# Editing a minibinder against an Arthrobacter NTF2 fold immunity protein

The target was the NTF2 fold immunity protein domain-containing protein from Arthrobacter.

Target sequence: MKLIAIDVRSKSNDPAVRAFVEFVDAMHDWELKNYSVIAPLLEYRRPAADELEDARRELARIFERHLVRGRGDRRRLDSNGIGYPPTYDADRDVIQLEKSVPGEVTFRYLQMVRPKSKLRFIVRKMADAWRLDRGEIYDARRSKWHQFVI

Starting binder: SRLYELFLIILPYIRNFLRNIDDIPEKFEEILADDFVDPDLEFESYEDIANYLKEIAEKYGIKQLKADATDEAKLLSLKFIDEGRNYIFSII

Structure prediction before any mutation:
Amino acid sequence: MKLIAIDVRSKSNDPAVRAFVEFVDAMHDWELKNYSVIAPLLEYRRPAADELEDARRELARIFERHLVRGRGDRRRLDSNGIGYPPTYDADRDVIQLEKSVPGEVTFRYLQMVRPKSKLRFIVRKMADAWRLDRGEIYDARRSKWHQFVI
Amino acid sequence: SRLYELFLIILPYIRNFLRNIDDIPEKFEEILADDFVDPDLEFESYEDIANYLKEIAEKYGIKQLKADATDEAKLLSLKFIDEGRNYIFSII
């Protein structure tokens, strides 16, 4: 099945697309900023507790704004898994609409950095807002989707 | 233990990498299995985790994976060298 890529910067995007792109952009900025602050502390073997706590608080605010309440894997708050290049980059990566039904949209997300993982994200309409429910990563060898740490 | 929990959090990142590299040897099937982890493992420091990851990388011939840690910063670093991917982890 051929999927149509989303123009992530279009002003006419649907609310579900806008909410998802806002989440992607927030995570991008969070990860890029905090990697630049914390990675040198590892290199110079300096204490990082304050910087890690600040990163965790920022991530908690992103999750509170963008994730479905009362569910979902929030384990990234426990470890501050901070990567470089960033996990998400809406200008680098390809986001495609895979499925849209009332109250639920599934986005295919192609990470355009090696090893070019294939992800998908399920977004649900809550009372007034579209929120991220979960993410999954494709295992081509087993033809199977696994839970992805958002 | 908290450090064991950190190790469990890191495994998905290693598995995601291994699933997506070309020409995966059959020997990697063991690492990719959901029940790979030895429940009797104990870690006393971030450096212990990094050393264990280095042992796994050598045992399975994963030349692209490097691990480093500093207990003073309570940080563990994971690098996928040929892909240019780096991650930093800490348990809070």
């Amino acid at each position: 099945m051929k999927l149509i890529a989303i123009d992530v910067r279009s002003k006419s995007n649907d609310p579900a697309v806008r909410a998802f792109v806002e989440f992607v952009d927030a995570m991008h900025d969070w990860e890029l900023k905090n990697y630049s602050v914390i990675a040198p502390l590892l290199e110079y073997r300096r204490p990082a507790a304050d910087e890690l706590e600040d990163a965790r608080r920022e991530l908690a605010r992103i999750f509170e704004r963008h994730l479905v309440r009362g569910r979902g894997d929030r384990r990234r708050l426990d470890s501050n898994g901070i990567g470089y290049p960033p996990t998400y980059d809406a200008d680098r990566d390809v986001i495609q609409l895979e499925k849209s039904v009332p109250g639920e949209v599934t986005f295919r997300y192609l990470q355009m950095v090696r090893p070019k993982s294939k992800l998908r994200f399920i977004v649900r309409k809550m009372a007034d807002a579209w929120r991220l429910d979960r993410g999954e990563i494709y295992d081509a060898r087993r033809s199977k989707w696994h839970q992805f740490v958002i | 233990s908290r450090l064991y929990e950190l190790f469990l959090i890191i495994l998905p990142y290693i598995r995601n990498f291994l699933r997506n590299i070309d020409d995966i040897p059959e020997k990697f099937e063991e690492i990719l299995a959901d029940d790979f982890v030895d429940p009797d493992l104990e870690f006393e420091s971030y450096e212990d985790i990094a050393n264990y990851l280095k042992e796994i990388a050598e045992k399975y011939g994963i030349k692209q994976l490097k691990a480093d840690a500093t207990d003073e910063a309570k940080l563990l670093s994971l690098k996928f060298i040929d892909e240019g991917r780096n991650y930093i982890f800490s348990i809070i």

All structures and binding outcomes here were computed predictions, not measurements.

## Trial 1: Arg19His

Binder Arg19, in helix 1, became histidine. The arginine had formed a salt bridge with target Asp139, packed against it and His146, and lain near the like-charged Arg142. Predicted binding was weaker, so the starting design remained the baseline. Histidine kept both packing contacts but lost the salt bridge, and its shorter reach may have fitted less well.

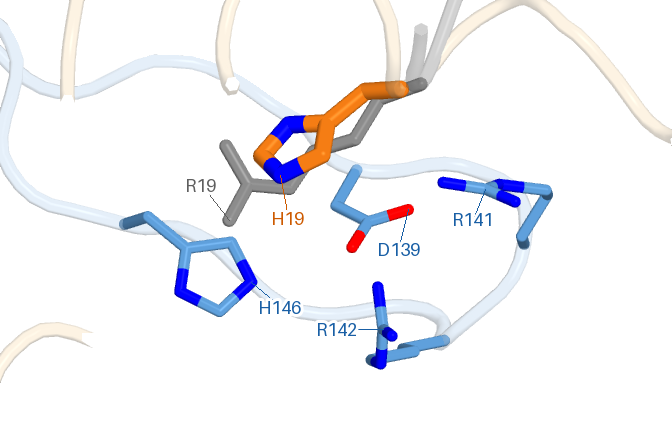
Arg19His, with the old side chain gray, the new one orange, and target Asp139, Arg141, Arg142 and His146 blue. Dashes in these pictures mark polar contacts in a single prediction; the text goes by what most predictions agree on, which may be fewer bonds.

## Trial 2: Thr70Trp

Tryptophan replaced binder Thr70, which rested against target Leu42 and Arg45 from strand 1. The variant ranked lower than the baseline and was dropped. Trp70 kept both partners and reached target Arg46, while binder Arg85 gained contact with target Pro85. Despite the added contacts, the ring was perhaps too bulky here.

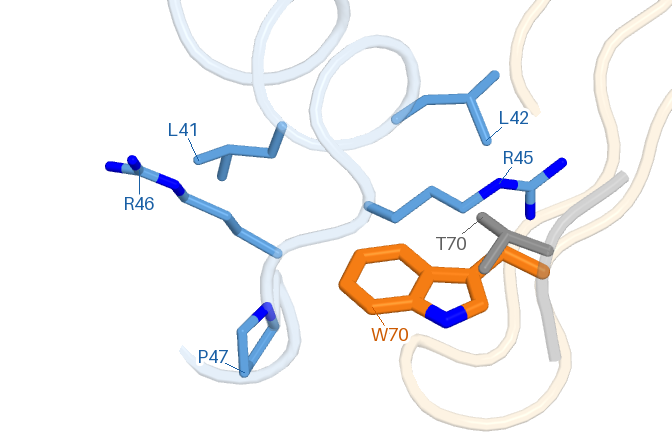
Thr70Trp beside target Leu41, Leu42, Arg45, Arg46 and Pro47.

## Trial 3: Lys79Arg

Binder Lys79, in strand 2 and without a consistent target contact, became arginine. The edit was predicted to be deleterious and was not kept. Arginine found no steady partner either, although target Arg45 gained a salt bridge with binder Glu47 and a hydrogen bond with binder Thr70. These contacts did not explain the loss.

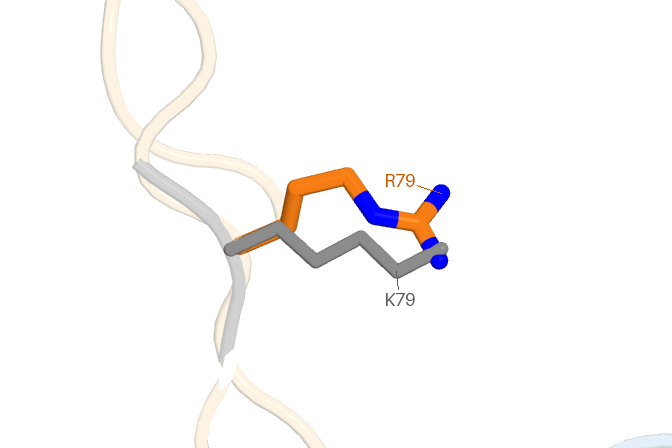
Lys79Arg, with no target residue near enough to draw.

## Trial 4: Arg19Ala

Binder Arg19, the partner of target Asp139 and His146, was cut back to alanine. This was predicted to diminish binding, and the baseline stood. Ala19 only grazed target Asp139 and Arg141, though binder Arg85 picked up target Pro85. A methyl group was probably too short to preserve the packing.

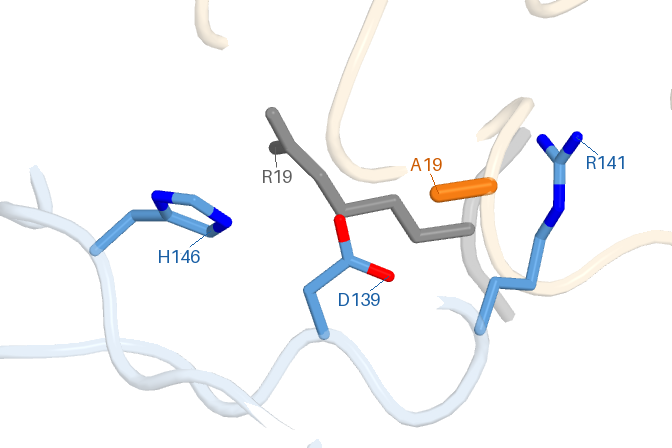
Arg19Ala with target Asp139, Arg141 and His146.

## Trial 5: Ile91Phe

In the binder's C-terminal tail, Ile91, which only brushed target Asp78, became phenylalanine. Predicted binding was far weaker, and the edit was discarded. Phe91 made the same marginal contact. A large hydrophobic ring may have been ill suited beside a carboxylate, but the contacts did not account for so large a drop.

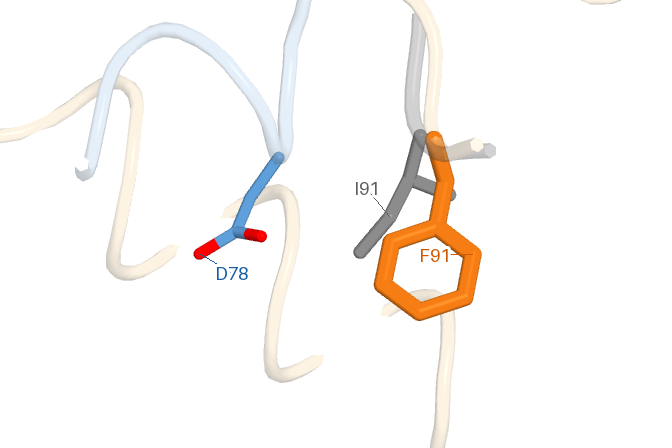
Ile91Phe next to target Asp78.

## Trial 6: Ile24Met

Methionine replaced binder Ile24, a loop residue lying against target Arg141. By the model, the variant was less likely to bind, so isoleucine stayed. Met24 scarcely reached Arg141, and binder Glu29 gained packing with that arginine while losing its salt bridge to target Arg142. The more flexible side chain may have supported this arginine pair less well.

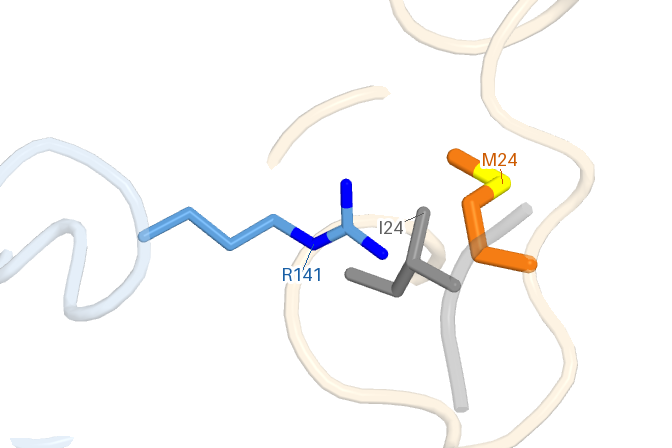
Ile24Met beside target Arg141.

## Trial 7: Asn20Asp

Binder Asn20, which packed against target Pro115 and Ser117 from helix 1, became aspartate. The design ranked lower and was set aside. Asp20 retained only a light touch on Pro115, and binder Arg19 lost its packing with target His146. This spot probably preferred a neutral amide, which can donate hydrogen bonds, to a charge that is costly to bury.

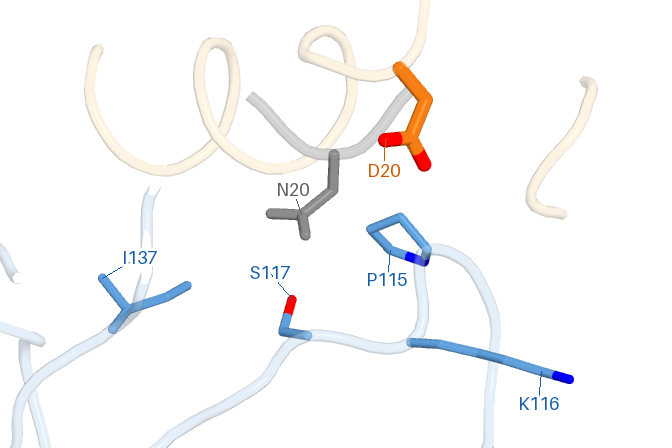
Asn20Asp among target Pro115, Lys116, Ser117 and Ile137.

## Trial 8: Arg19Met

Methionine took the place of binder Arg19, which contacted target Asp139 and His146. The edit was predicted to be neutral and was not adopted. Met19 packed against Asp139 alone, without a salt bridge. Taken with histidine and alanine, this suggested that a long, flexible side chain mattered more here than charge.

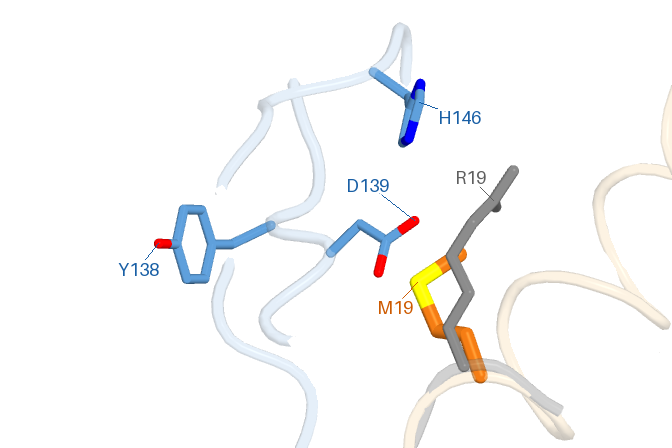
Arg19Met with target Tyr138, Asp139 and His146.

## Trial 9: Ile88Met

Binder Ile88, in strand 3, became methionine. It had sat against target Tyr35, Ile38 and Ala39, with its backbone hydrogen-bonded to that of target Ile82. Predicted binding was essentially unchanged, and the baseline was retained. Met88 preserved those interactions and added packing with target Leu42 and Ile82. This hydrophobic patch apparently accepted either side chain.

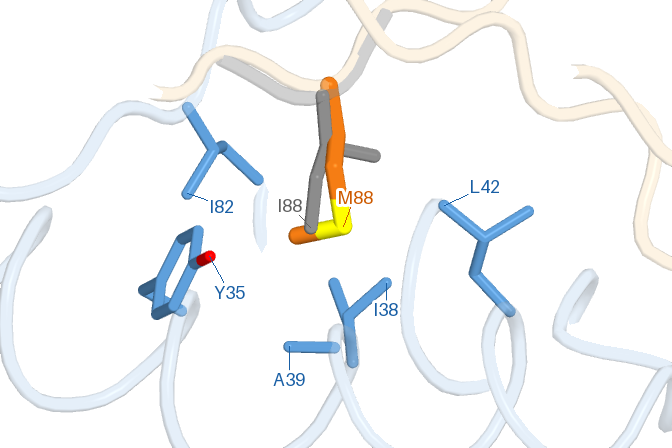
Ile88Met against target Tyr35, Ile38, Ala39, Leu42 and Ile82.

## Trial 10: Ile91Asp

Aspartate replaced binder Ile91, the tail residue in slight contact with target Asp78. The edit was predicted to boost binding and entered the baseline. Asp91 only skimmed target Arg56 and Asp78. However, binder Ile92 shifted its packing from target Arg56 to Ala49 and Leu52, and binder Leu6 met target Ser79. A small polar residue, unlike isoleucine or phenylalanine, may have favored solvent and let the tail settle onto hydrophobic partners.

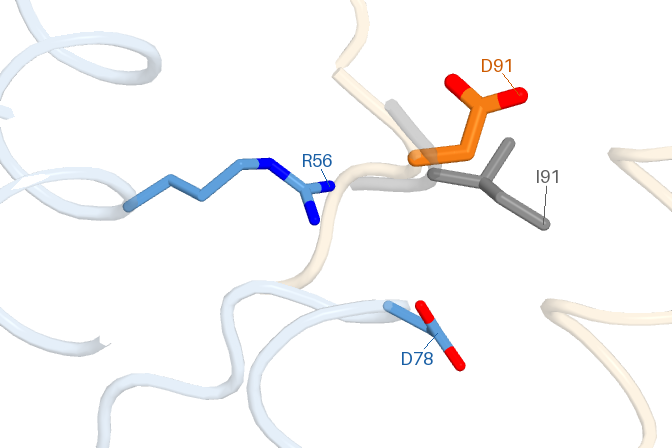
Ile91Asp near target Arg56 and Asp78.

## Trial 11: Ile24Pro

Binder Ile24 became proline. In the new baseline, it had both packed against target Arg141 and made a backbone hydrogen bond to it. Predicted binding was stronger, and the edit was carried forward alongside Ile91Asp. Pro24 kept the packing but gave up that bond. Nearby, binder Arg19 gained a backbone hydrogen bond to target Arg141, binder Asn20 a hydrogen bond to target Ser117, and binder Ile21 contact with target Pro115. In contrast to methionine, proline probably stiffened the loop in a useful shape.

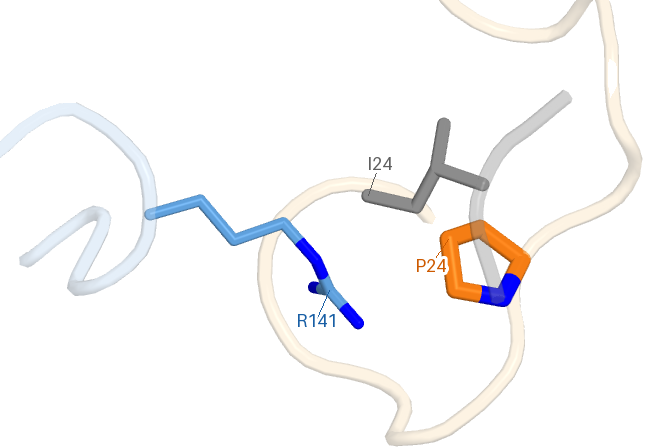
Ile24Pro beside target Arg141.

## Trial 12: Phe80Tyr

Binder Phe80, a strand 2 residue with no persistent target contact, became tyrosine. The variant ranked far lower and was rejected. Tyr80 also stayed off the target, but binder Asn20 lost its hydrogen bond to target Ser117, binder Asn86 lost one to the backbone of target Tyr84, and binder Leu75 left target Leu41. Such scattered losses hinted that the added hydroxyl disturbed the binder's own packing.

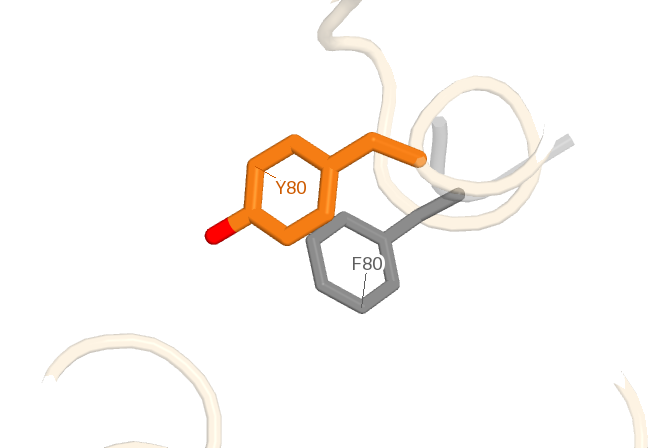
Phe80Tyr, with no target residue within drawing range.

## Trial 13: Glu5Arg

Arginine reversed the charge of binder Glu5, in helix 1, which had no regular target partner. The variant ranked about level with the baseline and was not taken further. Arg5 formed a salt bridge with target Asp78, whose benefit may have been offset by the cost of shedding water.

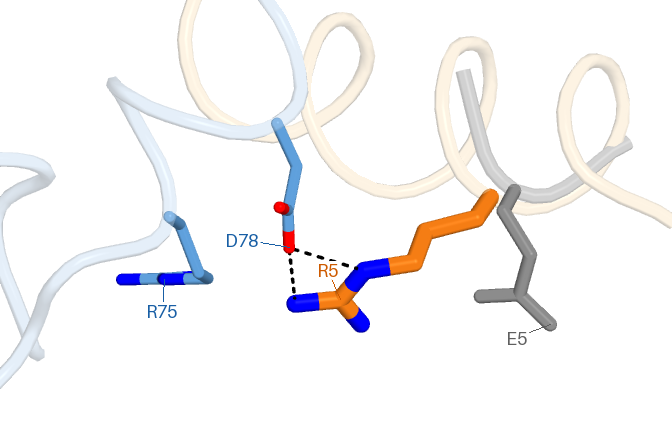
Glu5Arg with target Arg75 and Asp78.

## Trial 14: Asp23Glu

Binder Asp23, a loop residue just touching target Arg141, was lengthened to glutamate. The predicted effect was neutral, and aspartate stayed. Glu23 made the same faint contact, so the extra methylene apparently offered nothing new.

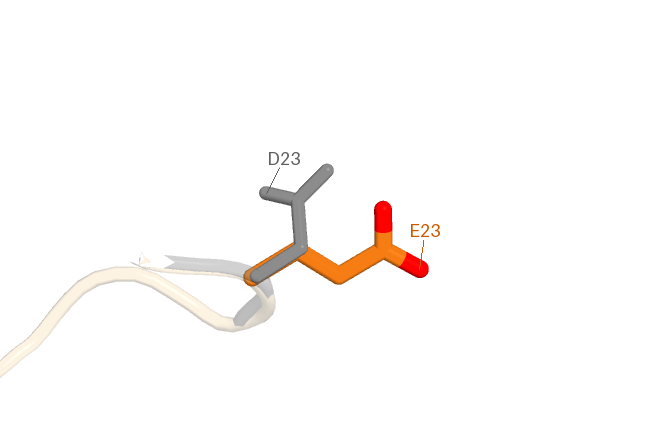
Asp23Glu, with no target residue close enough to show.

## Trial 15: Glu83Trp

Tryptophan replaced binder Glu83, which lay against target Arg114 from the loop before strand 3. By the model, this variant was far less likely to bind, and it was dropped. It could not be placed reliably on the target, leaving its contacts unknown. Trading an acid for a bulky ring beside that arginine may have disrupted the loop's fit.

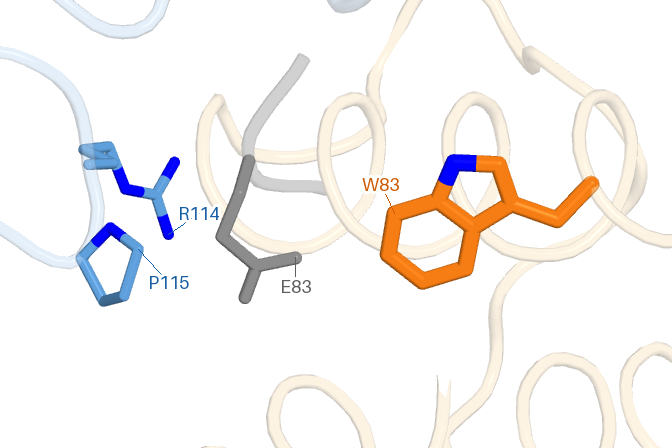
Glu83Trp laid onto the baseline's pose, with target Arg114 and Pro115.

## Trial 16: Phe28Ile

Binder Phe28, in helix 2 and lacking a stable target contact, became isoleucine. Predicted binding stayed about the same, so the baseline held. Ile28 grazed target Arg142. Gains elsewhere, including a salt bridge from binder Glu83 to target Arg114, seemed to balance losses such as the hydrogen bond from binder Asn20 to target Ser117.

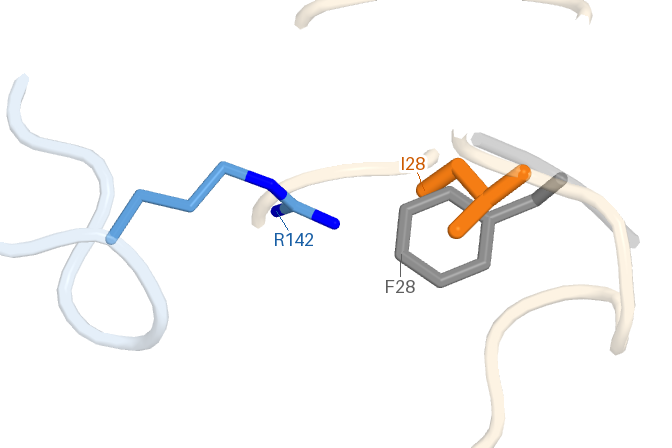
Phe28Ile near target Arg142.

## Trial 17: Ile92Val

The binder's terminal Ile92 was shortened to valine. It had packed against target Ala49 and Leu52 and made a backbone hydrogen bond to target Arg56. The edit was predicted to be neutral and was left out. Val92 lost Ala49 but kept Leu52 and the hydrogen bond, which apparently sufficed.

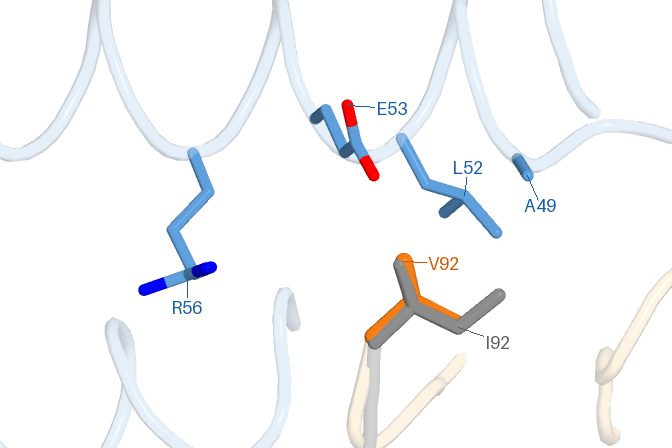
Ile92Val with target Ala49, Leu52, Glu53 and Arg56.

## Trial 18: Thr70Val

Valine replaced binder Thr70, still resting against target Leu42 and Arg45. This was predicted to be strongly deleterious, and threonine was retained. The model gave no dependable binding arrangement to inspect. Since valine has nearly threonine's shape and tryptophan also ranked lower, the hydroxyl probably mattered, perhaps for local structure.

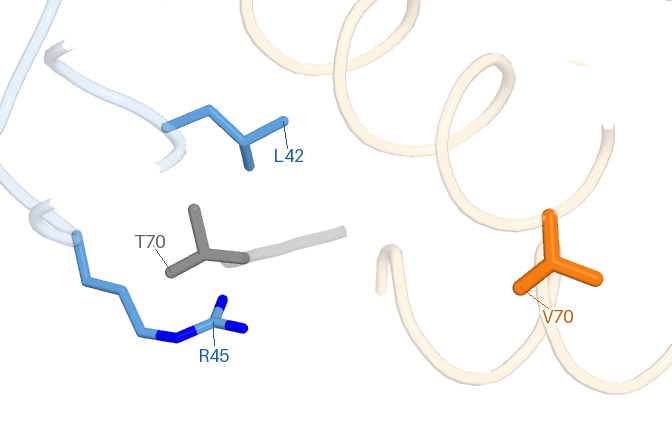
Thr70Val overlaid on the baseline's pose, with target Leu42 and Arg45.

## Final design: Ile24Pro/Ile91Asp

The best design carried Ile24Pro/Ile91Asp and ranked far higher than the start, with a confidently predicted interface.

Final binder: SRLYELFLIILPYIRNFLRNIDDPPEKFEEILADDFVDPDLEFESYEDIANYLKEIAEKYGIKQLKADATDEAKLLSLKFIDEGRNYIFSDI

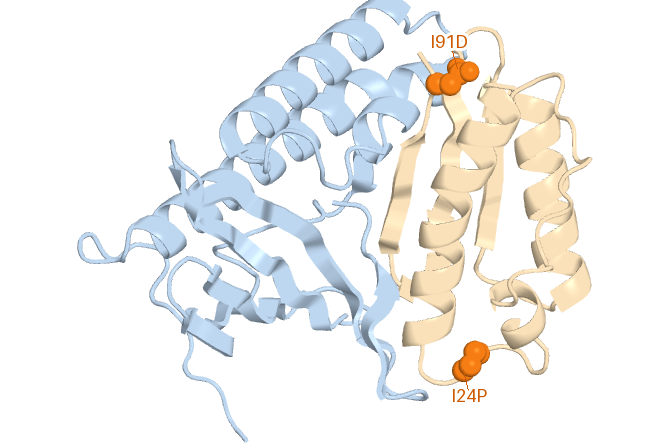
The final complex, with the target pale blue, the binder pale orange, and the side chains of binder Pro24 and Asp91 as orange spheres.

The predictions favored a binder whose strand 3 and tail paired with the target's backbone, through binder Asn86, Ile88 and Ser90 opposite target Tyr84, Ile82 and Ser79. Hydrophobic side chains at binder positions 75, 88 and 92 covered the target's helical surface around Ile38, Leu42 and Leu52, with methionine tolerated at 88 and valine at 92.

Toward target Pro115, Ser117, Asp139 and Arg141, the model preferred a long side chain at binder position 19, a neutral amide at 20 and a rigid proline at 24. Elsewhere in the binder, it favored threonine at 70 beside target Arg45, glutamate at 83 beside target Arg114, and a small, polar aspartate at 91.

The binder edits most worth avoiding were bulky aromatics at 83 or 91, valine at 70 and tyrosine at 80. An extra salt bridge or more packing did not by itself ensure stronger predicted binding. Both gains came from loop edits that appeared to improve the contacts of neighboring residues.